# Side-chain changes in an antibody against the late promoter transcription accessory protein

Target, the late promoter transcription accessory protein: MPEDKVMTAEAFSERVLLRSLAANESILESLAAVVQDLDLEEESIKKLITPPLYSRLEAECADNRLIKNFKRSKKLDMFHGVL

Starting antibody Fv: VH: EVQLVESGGGLVQPGGSLRLSCAASGFTFKKFNMNWVRQAPGKGLEWVGEINSFLFDVTTHYAESVKGRFTISRDDSKNSLYLQMNSLKTEDTAVYYCARLYVLGRPGRNVDPNKFPWGQGTTVTVSS VL: DIVMTQTPLSLSVTPGQPASISCKSSQSILGDNGKTFLNWVLQKPGQSPQRLIYEASNRFSGVPDRFSGSGSGTDFTLKISRVEAEDVGVYYCMQLYGDPTFGQGTKLEIK

The two are predicted to dock like this:
Amino acid sequence: MPEDKVMTAEAFSERVLLRSLAANESILESLAAVVQDLDLEEESIKKLITPPLYSRLEAECADNRLIKNFKRSKKLDMFHGVL
Amino acid sequence: EVQLVESGGGLVQPGGSLRLSCAASGFTFKKFNMNWVRQAPGKGLEWVGEINSFLFDVTTHYAESVKGRFTISRDDSKNSLYLQMNSLKTEDTAVYYCARLYVLGRPGRNVDPNKFPWGQGTTVTVSS
Amino acid sequence: DIVMTQTPLSLSVTPGQPASISCKSSQSILGDNGKTFLNWVLQKPGQSPQRLIYEASNRFSGVPDRFSGSGSGTDFTLKISRVEAEDVGVYYCMQLYGDPTFGQGTKLEIK
Repeated sequence: MPEDKVMTAEAFSERVLLRSLAANESILESLAAVVQDLDLEEESIKKLITPPLYSRLEAECADNRLIKNFKRSKKLDMFHGVL
Repeated sequence: EVQLVESGGGLVQPGGSLRLSCAASGFTFKKFNMNWVRQAPGKGLEWVGEINSFLFDVTTHYAESVKGRFTISRDDSKNSLYLQMNSLKTEDTAVYYCARLYVLGRPGRNVDPNKFPWGQGTTVTVSS
Repeated sequence: DIVMTQTPLSLSVTPGQPASISCKSSQSILGDNGKTFLNWVLQKPGQSPQRLIYEASNRFSGVPDRFSGSGSGTDFTLKISRVEAEDVGVYYCMQLYGDPTFGQGTKLEIK
């Protein structure tokens, strides 16, 4: 298989979200599963996560208390810096 | 099968140092927060600290009783969690567990407890 | 830190009879999303802890339906409708709203 140059960020996001629906999993769990299936390194994952996917992950993690003391200004700065 | 296996416990003198390891398997370790919990002989469970996943700014949080003395780290390439314990005191004597504490899932679904295991623990004894 | 207070600390129950354990938090552990970050954990003699209840009232898969959790805000209860010999051990409530903390534990014994 060629390297992950074939996988676009949009295709990656769709695969994660479709798995989340199909397997009735959190987005974080589905992300972990897709990362495992594709044997991706951290650097590759960060390039494949689109701003909309990241925003959904962040909201889910904040809602489940996986990230605490998150400040609105830092959240906005982090999001704008990803692009 | 999801497993967590602690190691590195032993006998150490007060003021000494010890490093615990937790080997994880059966899940994508790097995406999840990890925790250390301890239990002194004949006592209840006490949370020690937490380290976040790599998806966010990596932060650690510690119980007041261990702040400044203990450091949690992780090596995601080795699926390993670590607890560096410095300036050990006799009250640090305990069985130490690593755990994935937070439940993630969709409303109304059964959650398999085997996906959120506790390890078997590793014993630390701090004594003269 | 959120302090979790369990009562009673020890409970002796005739087999087949009900048991009830109270857990109170020093502040609300109800999230903005409506979830209550209260878990119940059982440690059987000589074993590692095991999970029973998450989000105050949801049983993990495989936990018998004689176990039920209730409550919200600061007051929580674990009930066992008919205690069996396999239920002996120490029960802990644990909150995950802030930095995790545990109650002191309730030791359940059979009379």

The site was largely helical. Heavy-chain loop CDR-H1 lay against target residues L28 to V35, CDR-H2 reached the helix bearing I45, and CDR-H3 spanned the loops around N24 and L66. The light chain met D63 to R65.

Antibody residues carry the prefix H: (heavy) or L: (light), target residues carry none, and numbering is sequential along each chain. Structures and binding effects alike were computed, so they are plausible estimates rather than measurements. Each mutant was compared with the reference, the best design up to that point.

## CDR-H1 and CDR-H3 at the target's loops

H:N33F gave a predicted gain and became the reference. The asparagine had hydrogen-bonded to the L66 backbone, whereas phenylalanine lay against L28 and L66. These leucines probably favored a nonpolar neighbor, although the pose also shifted, rearranging CDR-H2 contacts.

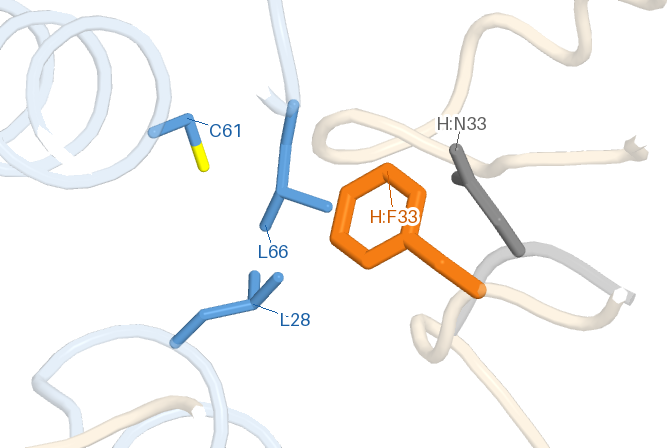
H:N33F beside L28 and L66, with the old side chain gray, the new one orange and target residues blue. Only one of the repeated predictions is pictured each time, with dashes for its possible hydrogen bonds; the description keeps to bonds found in a majority of the models.

H:F33M with H:R106Y was a poorer predicted binder. Methionine kept L66 but lost L28, while in CDR-H3 the tyrosine met E25 and S26 instead of L21 and N24. The pose moved again, and neither change could be blamed alone.

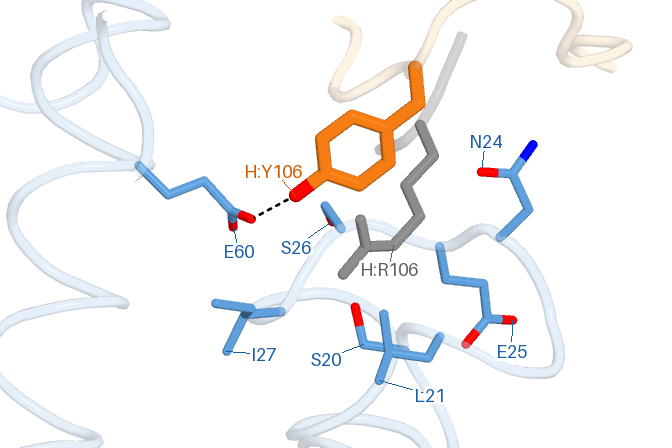
H:R106Y near L21, N24, E25 and S26.

## Hydrophobic residues of CDR-H2 and CDR-H3

H:F56W was predicted to be strongly deleterious. The CDR-H2 phenylalanine had rested against E42, I45 and K46, with a backbone hydrogen bond to L83. The mutant could not be placed reliably, perhaps because the indole was too bulky.

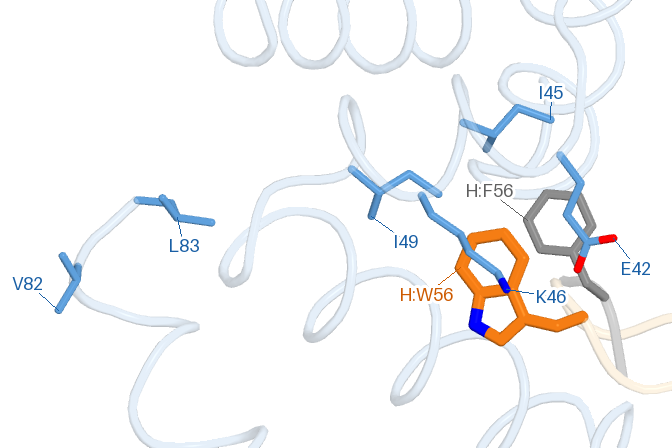
H:F56W with E42, I45, K46 and L83.

H:F56V brought a large predicted loss and also left the binding geometry uncertain. A short, branched side chain presumably could not cover the same surface as the ring, suggesting that shape mattered as well as hydrophobicity.

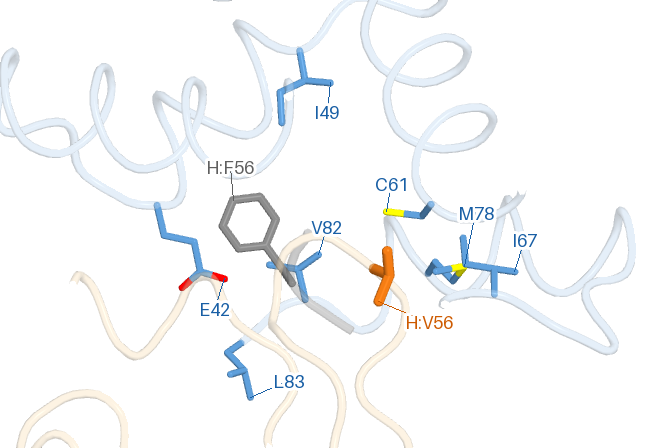
H:F56V laid onto the reference pose, near E42, I49, C61 and I67.

For H:L104G, in CDR-H3, the predicted effect was strongly negative. Leucine had contacted N64 and L66, and no dependable complex emerged without it. Glycine removed that nonpolar surface and may also have loosened the loop.

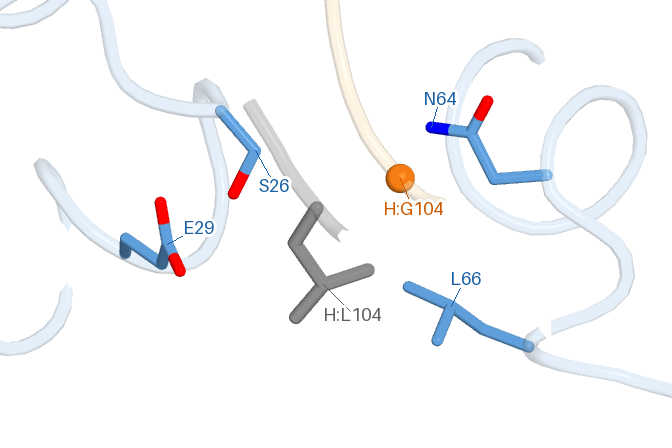
H:L104G beside N64 and L66.

## The helices bearing A32 and E42

H:K31L with H:V58Y produced a large predicted gain, and both were carried forward. In CDR-H1, lysine had contacted only A32, while leucine reached L31, A32 and V35, a nonpolar patch likely to suit it better. In CDR-H2, valine had grazed L83, while tyrosine hydrogen-bonded to E42. The pose shifted, and H:T28 and H:K30 formed hydrogen bonds to the backbones of A32 and L40, respectively. The two changes' contributions could not be separated.

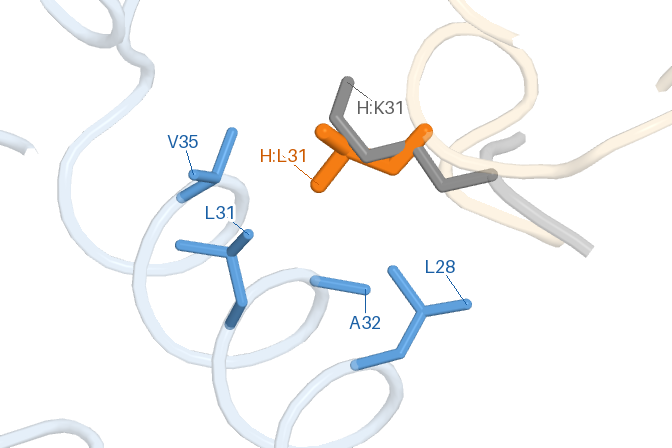
H:K31L facing target residues L31, A32 and V35.

## The light chain and the heavy-chain loops

L:Y97M, in CDR-L3, was predicted to be neutral and was not retained. Both residues lay against R65 and hydrogen-bonded to it through their own backbone, so the ring seemed dispensable. A salt bridge between H:R106 and E60 disappeared at no evident cost.

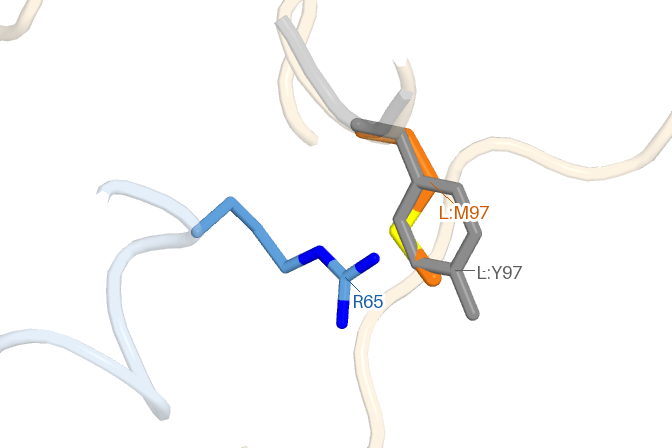
L:Y97M beside R65.

H:L55H with L:F37W was a much poorer predicted binder. The CDR-H2 leucine had touched I49 and made a backbone hydrogen bond to Y54, while the CDR-L1 phenylalanine had covered N64 and R65. Added polarity at one site or bulk at the other might have been responsible, but the modelled complex was too uncertain to tell.

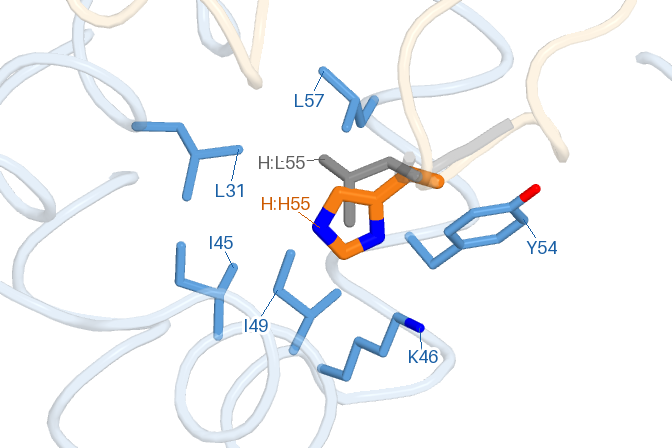
H:L55H among I45, I49, Y54 and L57.

The predicted effect of H:F32P with L:D32E was negative. Proline gave up the phenylalanine's contacts with L28 and A32 and may have distorted CDR-H1. Neither acidic residue in CDR-L1 touched the target consistently, making the heavy-chain change the likelier, though unproven, cause.

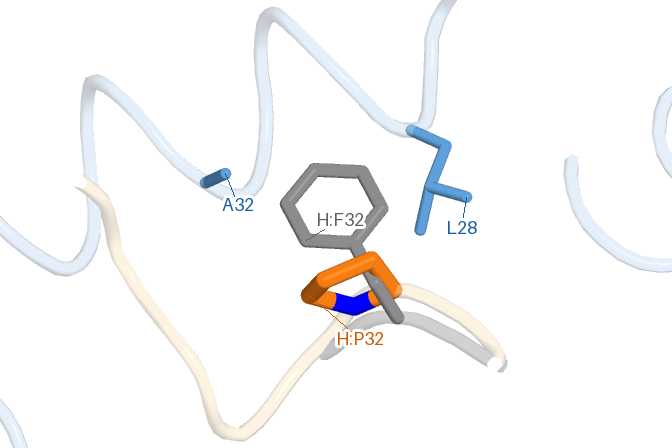
H:F32P opposite L28 and A32.

H:F54M with L:Y97E made little predicted difference, and the reference stood. Methionine preserved contact with E42 and I45, though not K46. Glutamate stayed against R65, exchanging the backbone hydrogen bond for a salt bridge. Both changes may have been tolerated, or their effects may have cancelled.

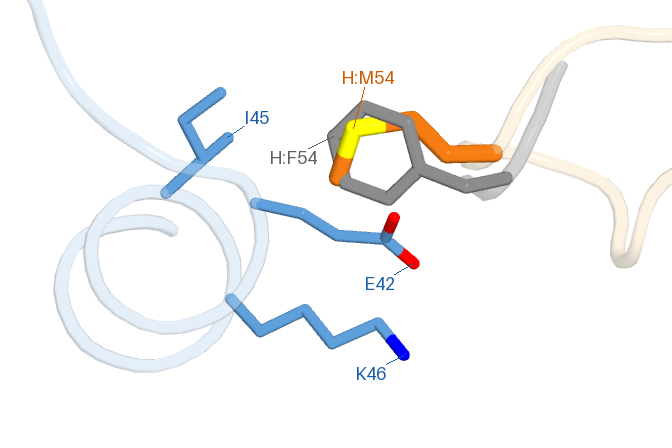
H:F54M against E42, I45 and K46.

Combining H:F56I and L:Y97L led to a predicted loss. In this reference, H:F56 sat among Y54, L57, E58, C61 and I67, of which isoleucine reached only I67. The light-chain leucine preserved the interactions with R65, so poorer filling of the H:F56 pocket was the more plausible explanation.

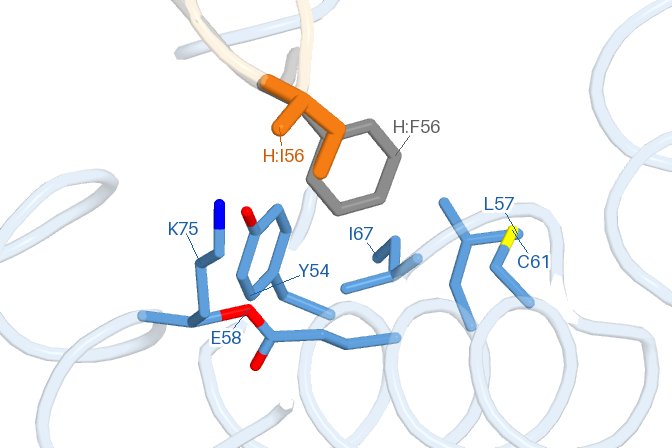
H:F56I among Y54, L57, E58, C61 and I67.

## CDR-H2 near I49, together with CDR-H3

H:L55Y with H:Y102K was predicted to be highly deleterious. The new tyrosine contacted I49, Y54 and L57, but neighboring H:F56 lost Y54 and L57, as though the rings competed for space. Lysine kept L66 and hydrogen-bonded to the R65 backbone instead of K68. Its positive charge may also have been unwelcome near those basic residues.

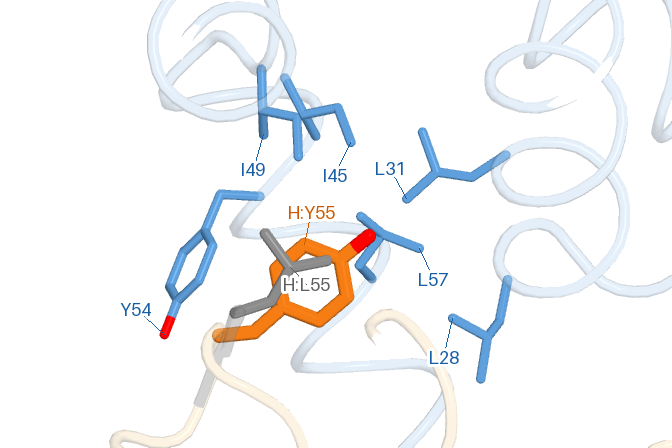
H:L55Y near I49, Y54 and L57.

A large predicted loss followed H:L55R with H:R106Y, for which no trustworthy arrangement emerged. The first change put a charge where leucine had met nonpolar I49. The second removed an arginine that had hydrogen-bonded to S20 and the E25 backbone and paired with E60. Either could have contributed.

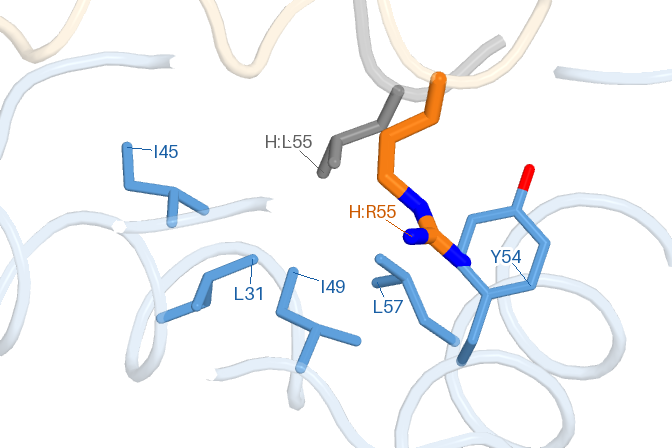
H:L55R laid onto the reference pose, near I45, I49 and Y54.

H:L55H with H:F116T was a poorer predicted binder. Histidine kept the I49 contact and the backbone bond to Y54, and threonine lost only a glancing contact with E29. Elsewhere, H:T28 lost a hydrogen bond to Q36 and H:R106 its salt bridge. These contacts did not clearly explain the result; burial of a polar ring or weaker support for CDR-H3 might have mattered.

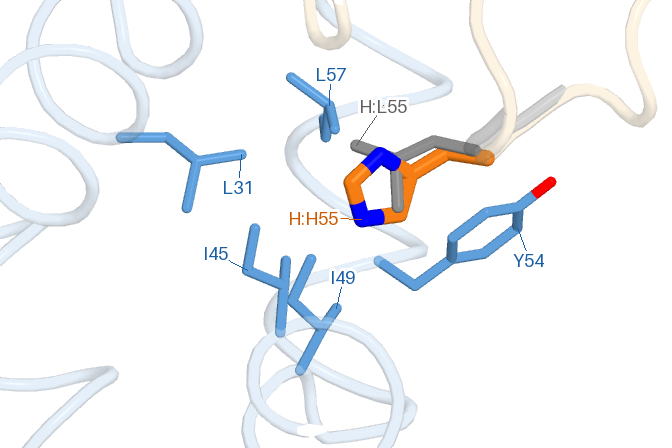
H:L55H with I49, Y54 and L57.

## CDR-H1 and the polar rim

H:K30T with H:R106T had a roughly neutral predicted effect and was not kept. H:T30 lost the bond to the L40 backbone and only brushed E42 and I45. H:T106 gave up S20 and E60 but stayed against N24 and E25, hydrogen-bonding to N24. A small polar residue apparently could substitute for arginine there.

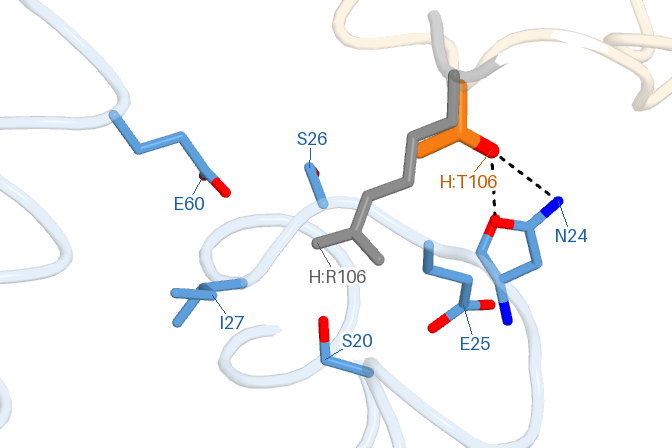
H:R106T near S20, N24, E25 and E60.

H:L31V with H:F33L was predicted to be beneficial, and both changes entered the reference. Valine kept A32 and exchanged target residues L31 and V35 for L28, while leucine kept L66 but released I67. Nearby, H:T28 reached V35, H:E50 formed a salt bridge with K68, and H:N52 hydrogen-bonded to the L66 backbone. The smaller side chains may have let their neighbors settle closer, though neither change was examined alone.

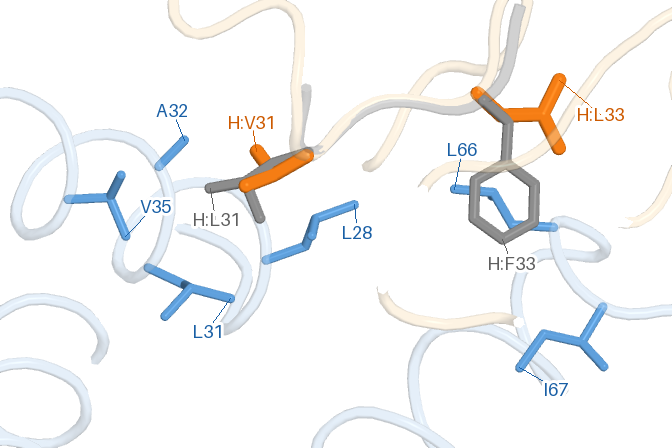
H:L31V and H:F33L with L28, A32, V35, L66 and I67.

## The whole interface

The best design overall carried H:K31V, H:N33L and H:V58Y relative to the start. It was a far better predicted binder, with a confidently modelled interface.

Its sequence: VH: EVQLVESGGGLVQPGGSLRLSCAASGFTFKVFLMNWVRQAPGKGLEWVGEINSFLFDYTTHYAESVKGRFTISRDDSKNSLYLQMNSLKTEDTAVYYCARLYVLGRPGRNVDPNKFPWGQGTTVTVSS VL: DIVMTQTPLSLSVTPGQPASISCKSSQSILGDNGKTFLNWVLQKPGQSPQRLIYEASNRFSGVPDRFSGSGSGTDFTLKISRVEAEDVGVYYCMQLYGDPTFGQGTKLEIK

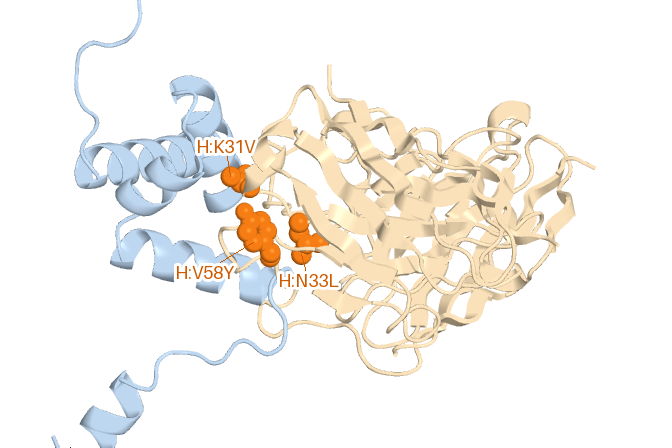
The final complex, with the target pale blue, the antibody pale orange and side chains that differ from the start as orange spheres.

The predictions favored a closely fitted hydrophobic core supplied by the heavy chain. Aliphatic H:V31 and aromatic H:F32 covered L28 and A32, while H:L33, H:Y102 and H:L104 gathered around L66. Phenylalanine was preferred at H:F56, between Y54 and I67, and leucine at H:L55, although the latter was only changed in double mutants.

Polar partners surrounded this core: H:Y58 for E42, and H:E50 and H:Y102 for K68. L:Y97 tolerated quite different side chains, and paired changes suggested room for methionine at H:F54 and threonine at H:K30 and H:R106.

The clearest changes to avoid were a larger ring or a branched aliphatic residue at H:F56, and glycine at H:L104. With the weaker evidence of double mutants, the predictions also disfavored polar, charged or bulky replacements for H:L55, proline at H:F32, lysine at H:Y102 and tyrosine at H:R106.